The target was the HalOD1 output domain-containing protein from an unclassified Haladaptatus.

Target sequence: MCANRASAVALEALVQYDDLDLDEMGLRLYDLVDPEALDSLFCHQEESAPSVEFEVCDATVHVWQSDGEIRARVNDEHD

Starting antibody Fv, with its heavy chain (HC) and light chain (LC) each numbered sequentially: VH: EVQLVESGGGLVQPGGSLRLSCAASGYTFTDLIYHWVRQAPGKGLEWVGMIDPKKGEIRFNPNFKDRFTISADTSKNTAYLQMNSLRAEDTAVYYCATSQKPELPLEYWGQGTLVTVSS VL: DIQMTQSPSSLSASVGDRVTITCKSSQSLFNEYLNVDLLAWYQQKPGKAPKLLIYWGDLLQSGVPSRFSGSGSGTDFTLTISSLQPEDFATYYCQQFYSTPWTFGQGTKVEIK

Here is the predicted structure of the unmutated complex.
Amino acid sequence: MCANRASAVALEALVQYDDLDLDEMGLRLYDLVDPEALDSLFCHQEESAPSVEFEVCDATVHVWQSDGEIRARVNDEHD
Amino acid sequence: EVQLVESGGGLVQPGGSLRLSCAASGYTFTDLIYHWVRQAPGKGLEWVGMIDPKKGEIRFNPNFKDRFTISADTSKNTAYLQMNSLRAEDTAVYYCATSQKPELPLEYWGQGTLVTVSS
Amino acid sequence: DIQMTQSPSSLSASVGDRVTITCKSSQSLFNEYLNVDLLAWYQQKPGKAPKLLIYWGDLLQSGVPSRFSGSGSGTDFTLTISSLQPEDFATYYCQQFYSTPWTFGQGTKVEIK
Repeated sequence: MCANRASAVALEALVQYDDLDLDEMGLRLYDLVDPEALDSLFCHQEESAPSVEFEVCDATVHVWQSDGEIRARVNDEHD
Repeated sequence: EVQLVESGGGLVQPGGSLRLSCAASGYTFTDLIYHWVRQAPGKGLEWVGMIDPKKGEIRFNPNFKDRFTISADTSKNTAYLQMNSLRAEDTAVYYCATSQKPELPLEYWGQGTLVTVSS
Repeated sequence: DIQMTQSPSSLSASVGDRVTITCKSSQSLFNEYLNVDLLAWYQQKPGKAPKLLIYWGDLLQSGVPSRFSGSGSGTDFTLTISSLQPEDFATYYCQQFYSTPWTFGQGTKVEIK
């Protein structure tokens, strides 16, 4: 049902996050989270709106489903 | 939402100069990368170059490097394309477009400004 | 420079048809650190600026109808319109943003019969 994969949406949010550069750190998304597992949690026809959080270095990635779309946000792990 | 407005196009004679402006609003100016893309009448799209005002980085299509320069004025939220030694083949619509990072595409585009180089 | 070759140059199709456009790059667009291809698709209607449809090969831009999809990897990419609509009359461009200078395909004009 969803047009996009959760792992791609999460990666897009991470790429936009200025304080983290996976490329410069020599990190790959596969080293930090299992993309197939993340993708499997979303866009089931009969489930409520799922929500997942996970941490990447000093940041928290929040992935959730809203209005039939997968969304992601990256927040500082500051507090 | 990001809004981009190009201006400065017009009719110019061969050998002349013209400066195009791209006024940006709706986002922090220095958080975007500004690109110039042109399209000759009836032709495809050609990337001219870019400026990243935060990093101070400028890149050009080699075909334009000697004649065109790109700059930005953060106090005016405006990117510029200076075109010198203009030729008939430079006749095109010139678009300003933005990406947030080098790994992201051209998400927002202006309306374009027409440059005509003709005797 | 990375050359981008689109096929076909133009096509005519009826409303409801499935349309495919191909794009081939002269070298791989795959970024191994991000695990995505740095390839975008744009739609351009006459007299208008291009509009982003798809990036990273298959990621649909927000607000773009789901009848548009991207596929492929490395050097071979496809844009698919699953059920062509009258508003899809436009020219479509692929574009690599793997390395400068950024380059576009020649474009594919889609005409509605």

All structures described here, and all gains, losses and ties in affinity, were computational estimates rather than measurements.

The first mutant carried LC Asp58 to Glu, and the predicted outcome was no change in affinity. In the starting design, this CDR-L2 aspartate formed a salt bridge with Arg5 in a target loop. Glutamate, one methylene longer, formed the same bridge, suggesting that the pairing tolerated either length of acidic side chain. The starting design remained the running best.

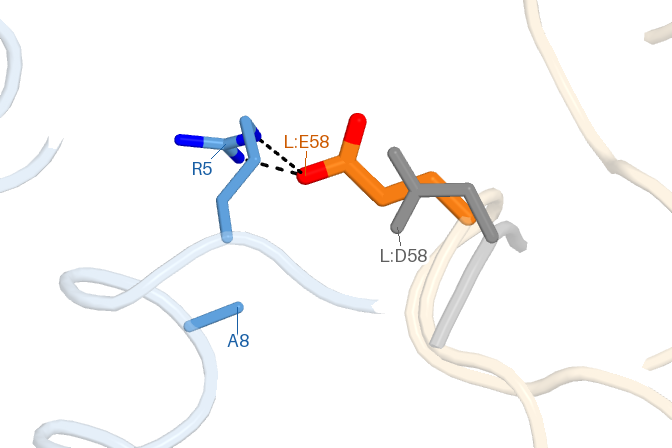
LC Asp58 to Glu beside target Arg5 and Ala8, with the old side chain in gray, the new one in orange and target residues in blue. In every panel, a dashed line is a polar contact in that particular model; some don't hold up in repeat predictions, and the text doesn't count them.

For the LC Ser62 to Gly mutant, binding was expected to be on par with that of the running best. Neither residue made a consistent contact with the target from this CDR-L2 position, so removing the serine side chain had no evident interaction to disturb. Serine was retained.

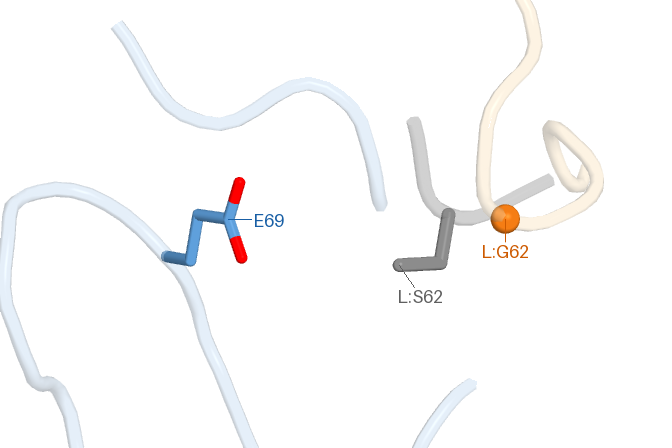
LC Ser62 to Gly, shown with target Glu69.

After LC Glu32 was changed to Thr, the computed affinity was about the same. The glutamate, in CDR-L1, only grazed target Arg28, and threonine did likewise. Although glutamate and arginine carry opposite charges, this pair had not formed a salt bridge, which may explain why the charge was dispensable. The mutation was not carried forward.

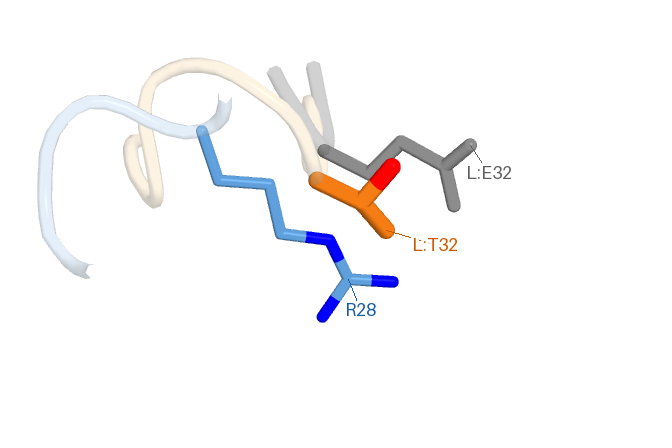
LC Glu32 to Thr, shown with target Arg28.

HC Leu104 to Tyr gave a binder that was predicted to bind more weakly than the running best. The leucine, in CDR-H3, rested against Val15 on a target helix, pairing two aliphatic side chains. With tyrosine, the complex could not be modelled with confidence, so its contacts were unknown. A larger, rigid ring may have fitted poorly in the space that leucine occupied.

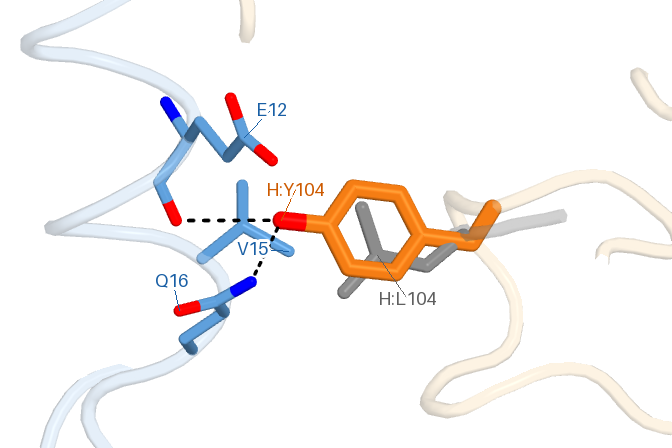
HC Leu104 to Tyr, shown with target Glu12, Val15 and Gln16.

The affinity of the HC Leu104 to Trp mutant was estimated to be lower than that of the running best. Again, the leucine contact with target Val15 gave way to an uncertain binding arrangement. Together, the two aromatic substitutions suggested that this site had little use for additional bulk, even when that bulk was largely hydrophobic. Leucine was kept.

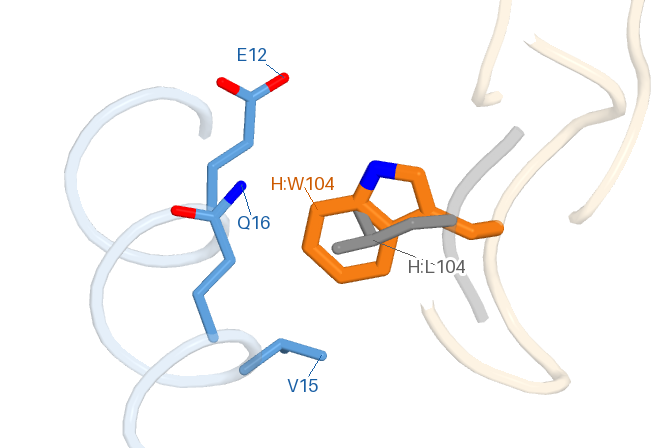
HC Leu104 to Trp, shown with target Glu12, Val15 and Gln16.

For LC Trp56 to Ile, the predicted outcome was a large loss of affinity. This CDR-L2 tryptophan lay across target Leu11, Glu12 and Val15, which sit on adjacent turns of one helix. No reliable model of the complex emerged with isoleucine. Hydrophobicity alone thus appeared insufficient, probably because a short, branched side chain could not cover the same surface as the flat indole ring. The mutation was discarded.

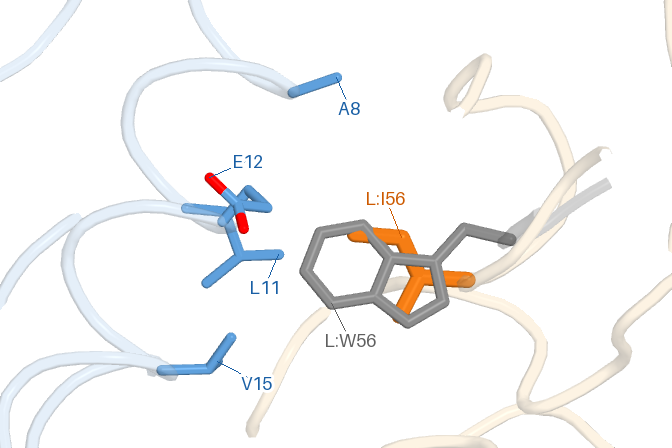
LC Trp56 to Ile, shown with target Ala8, Leu11, Glu12 and Val15.

With HC Glu103 changed to Arg, binding was expected to be stronger than that of the running best. The CDR-H3 glutamate had made only marginal contact with target Val15, whereas arginine formed a salt bridge with target Asp23. CDR-L1 also engaged more fully: LC Asn31 gained a hydrogen bond to Asp23, and LC Tyr33 gained contact with target Leu27 and a backbone-to-backbone hydrogen bond with target Leu29. In addition, HC Asp31 no longer lay close to the like charge of target Asp18. Reversing the charge at HC position 103 plausibly suited this acidic surface and helped the neighboring loop settle against it. This mutant became the running best.

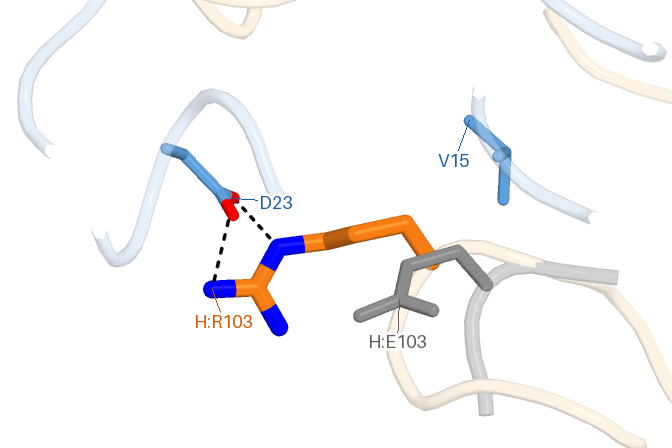
HC Glu103 to Arg, shown with target Val15 and Asp23.

After LC Tyr55 was changed to Arg, the modelled affinity was lower. The framework tyrosine had only brushed target Glu12, while arginine lay against it and formed a salt bridge. Further bridges appeared from HC Lys54 to target Asp18 and from HC Arg103 to target Asp21. LC Leu34 also reached target Val15, but LC Val36 lost its contact with target Leu11. These mostly added contacts did not readily explain the decline, and they showed that more salt bridges need not mean a better prediction. Tyrosine was retained.

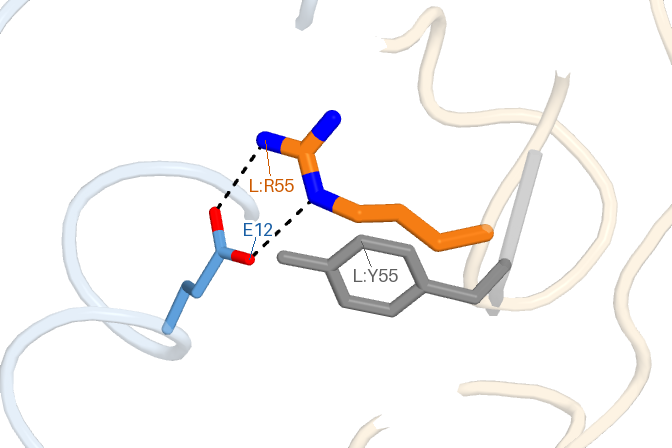
LC Tyr55 to Arg, shown with target Glu12.

HC Asp52 to Tyr produced a binder that was predicted to bind about as strongly as the running best. Neither side chain at this CDR-H2 position had a persistent contact with the target. Nearby HC Lys54 gained a salt bridge with target Asp18, but without an apparent net benefit. The mutation was not adopted.

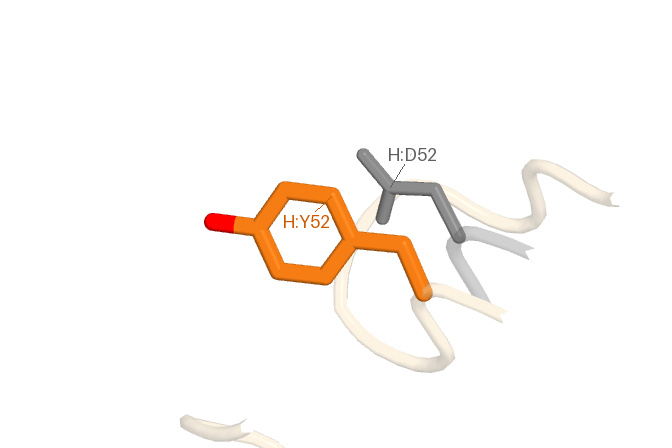
HC Asp52 to Tyr, with no target residue near enough to be drawn.

The affinity of the LC Leu34 to Ile mutant was estimated to be far lower than that of the running best. The CDR-L1 leucine nestled against target Leu11 and Leu22. Isoleucine kept both contacts and added target Val15, while HC Leu104 gained contact with target Gln16. However, the adjacent LC Tyr33 lost its contacts with target Leu27 and Arg28. Because isoleucine branches closer to the backbone, it may have shifted CDR-L1 and drawn the tyrosine away from that target loop. Leucine was kept.

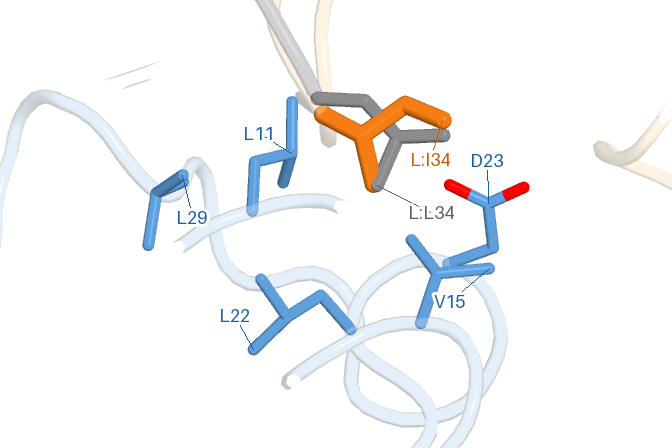
LC Leu34 to Ile, shown with target Leu11, Val15, Leu22, Asp23 and Leu29.

For LC Leu59 to Val, the predicted outcome was a large gain of affinity. The CDR-L2 leucine had pressed against target Asn4, Ala8 and Glu12, whereas the shorter valine only skimmed target Asn4, Arg5 and Ala8. At the same time, LC Tyr55 gained a hydrogen bond to target Glu12. One interpretation was that leucine had crowded the glutamate, and that shortening it made room for the polar interaction. The mutant, which also carried HC Arg103, became the running best.

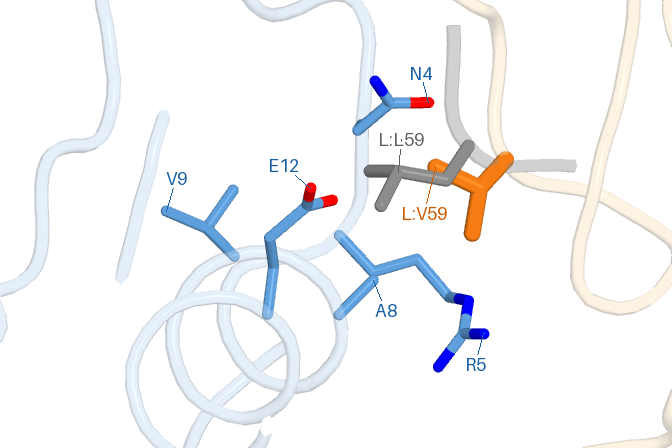
LC Leu59 to Val, shown with target Asn4, Arg5, Ala8, Val9 and Glu12.

For the HC Arg103 to Lys mutant, binding was expected to match that of the running best. Lysine preserved the salt bridge with target Asp23. Taken with the earlier replacement of glutamate, this suggested that the position called for a long, positively charged side chain, with no particular need for the guanidinium group. Arginine stayed in place.

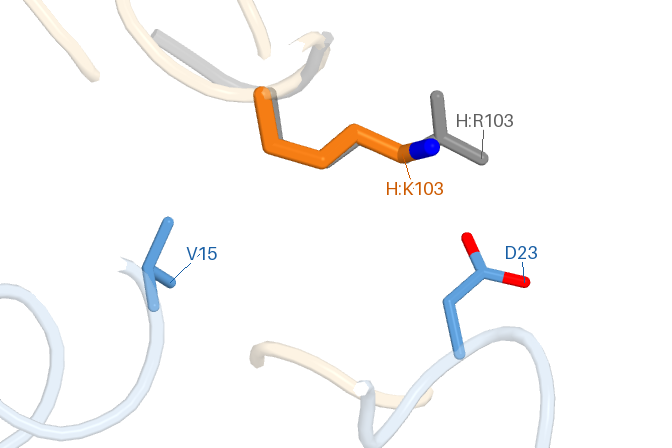
HC Arg103 to Lys, shown with target Val15 and Asp23.

After LC Tyr55 was changed to Lys, the computed affinity was essentially unchanged. In the running best, the tyrosine now lay against target Glu12 and hydrogen-bonded to it. Lysine substituted a salt bridge to the same residue, and LC Val59 made firmer contact with target Ala8. One polar interaction apparently compensated for the other. Arginine had fared less well despite also forming a bridge, although it was evaluated before LC Val59 was introduced. Tyrosine was again retained.

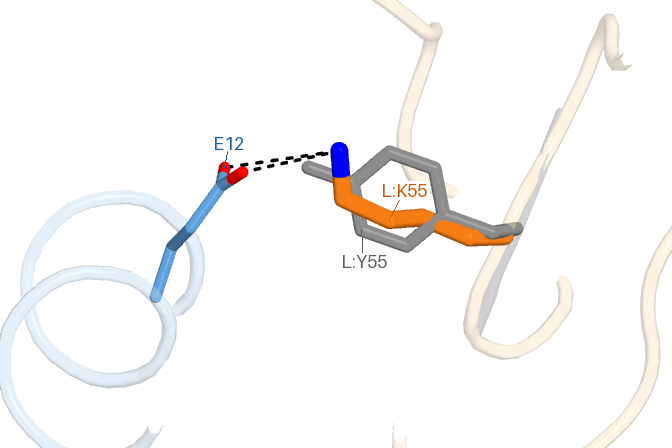
LC Tyr55 to Lys, shown with target Glu12.

LC Trp56 to Met gave a binder that was predicted to bind more weakly than the running best. Methionine maintained contact with target Leu11 but lost the contacts that tryptophan made with target Glu12 and Val15. As with isoleucine, a smaller nonpolar side chain seemed unable to replace the broad ring across this helix. The mutation was rejected.

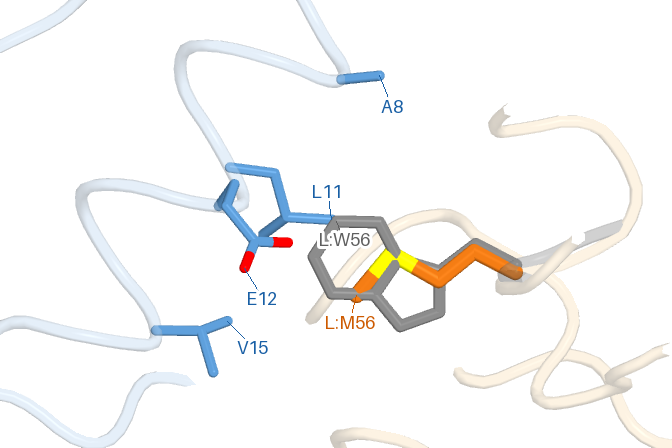
LC Trp56 to Met, shown with target Ala8, Leu11, Glu12 and Val15.

The affinity of the LC Asn31 to Lys mutant was estimated to be much lower than that of the running best. The CDR-L1 asparagine hydrogen-bonded to target Asp23, whereas lysine made only glancing contact and formed no salt bridge. The short amide was probably well placed for this acid, which already paired with HC Arg103, and a longer, charged side chain could not reproduce its geometry. Asparagine was kept.

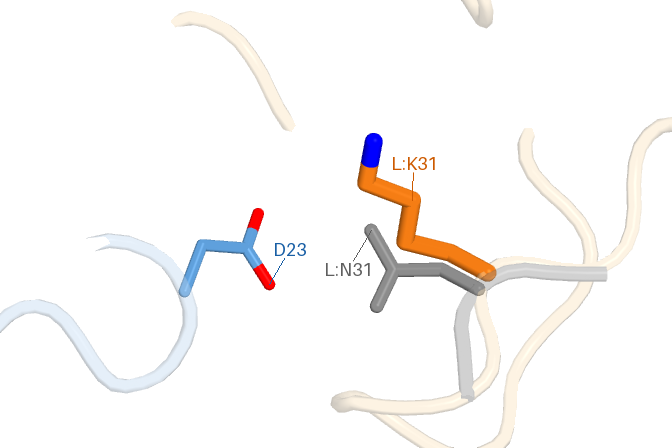
LC Asn31 to Lys, shown with target Asp23.

For LC Tyr55 to Leu, the predicted outcome was a loss of affinity. Leucine cannot hydrogen-bond through its side chain, and it made no lasting contact with the target, so both the bond and the close contact with target Glu12 disappeared. LC Val59 moved into closer contact with target Ala8, which evidently did not compensate. A polar partner for Glu12 therefore appeared useful, although the arginine mutant showed that it was not sufficient. The running best was unchanged.

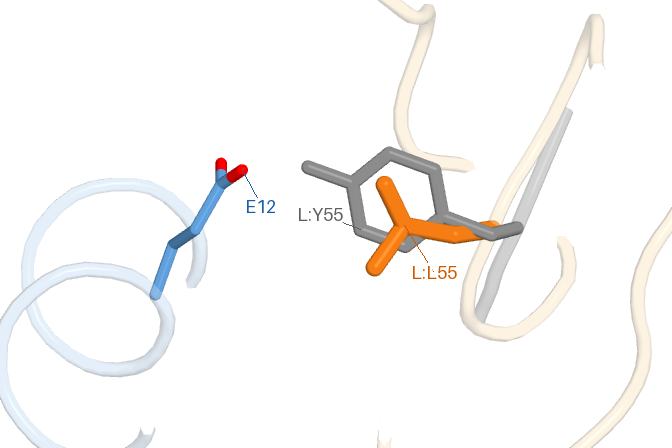
LC Tyr55 to Leu, shown with target Glu12.

With LC Trp56 changed to Arg, binding was expected to be far weaker than that of the running best. Although arginine could in principle pair with target Glu12, the mutant yielded no dependable model of the complex. Its flexible, charged side chain was probably a poor substitute for the indole over nonpolar target Leu11 and Val15. Tryptophan was retained.

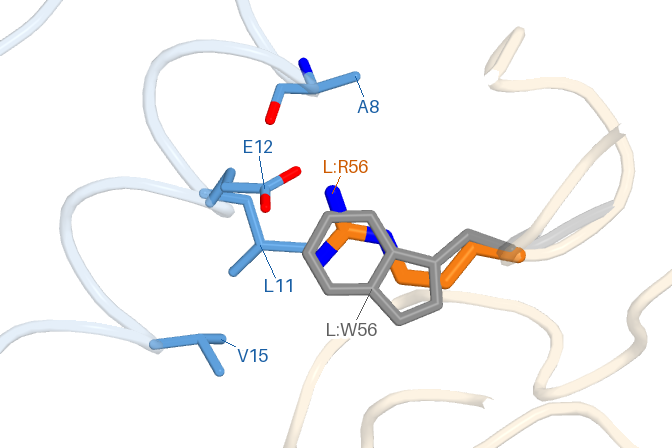
LC Trp56 to Arg, with the mutant laid onto the earlier design's pose, shown with target Ala8, Leu11, Glu12 and Val15.

After LC Tyr33 was changed to Trp, the modelled affinity was lower. Both CDR-L1 side chains lay against target Asp23, Gly26, Leu27 and Arg28, and both residues made the backbone-to-backbone hydrogen bond with target Leu29. The larger ring gained no new partner, and the contacts did not explain the decrease. The mutation was not carried forward.

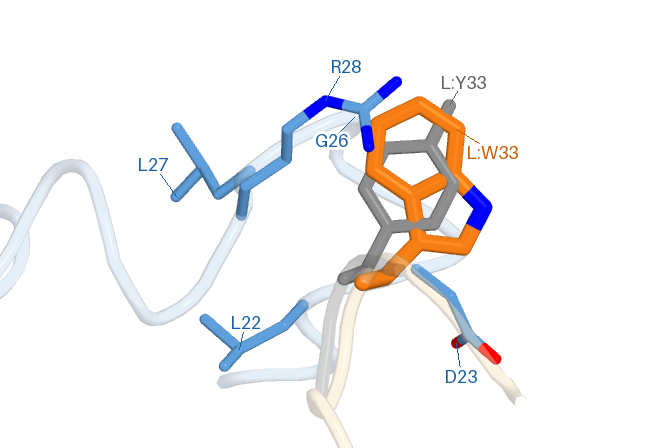
LC Tyr33 to Trp, shown with target Leu22, Asp23, Gly26, Leu27 and Arg28.

The best design overall combined HC Glu103 to Arg with LC Leu59 to Val. It was predicted to bind much more strongly than the starting design, and its interface was modelled with confidence.

Final design: VH: EVQLVESGGGLVQPGGSLRLSCAASGYTFTDLIYHWVRQAPGKGLEWVGMIDPKKGEIRFNPNFKDRFTISADTSKNTAYLQMNSLRAEDTAVYYCATSQKPRLPLEYWGQGTLVTVSS VL: DIQMTQSPSSLSASVGDRVTITCKSSQSLFNEYLNVDLLAWYQQKPGKAPKLLIYWGDVLQSGVPSRFSGSGSGTDFTLTISSLQPEDFATYYCQQFYSTPWTFGQGTKVEIK

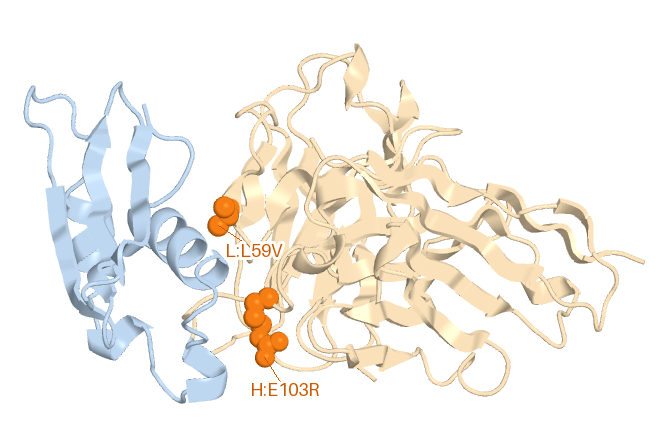
The whole final complex, with the target in pale blue, the binder in pale orange and the side chains that differ from the starting design as orange spheres.

Overall, the predictions favored closely fitted nonpolar side chains over target Leu11, Val15 and Leu22. These were the broad ring of LC Trp56 and the leucines at LC position 34 and HC position 104, supported by LC Val36. Beside this patch, they favored the smaller valine at LC position 59 and a polar partner for target Glu12 at LC position 55, either tyrosine or lysine. Target Asp23 was best served by arginine or lysine at HC position 103 together with the short amide of LC Asn31, while LC Tyr33 covered the adjoining target loop. Either acidic residue at LC position 58 suited target Arg5. The final model also had HC Lys54 and Lys101 paired with target Asp18, HC Gln100 hydrogen-bonded to target Gln16, and a backbone hydrogen bond between LC Leu60 and target Asn4, although these binder positions were not varied.

The predictions disfavored replacing LC Trp56, placing larger aromatics at HC position 104 or LC position 33, and using isoleucine at LC position 34. They also weighed against glutamate at HC position 103 and against leucine at LC position 55. Positive charge was not a general remedy for this acidic target, since lysine at LC position 31 and arginine at LC position 55 or 56 each lowered the predicted affinity.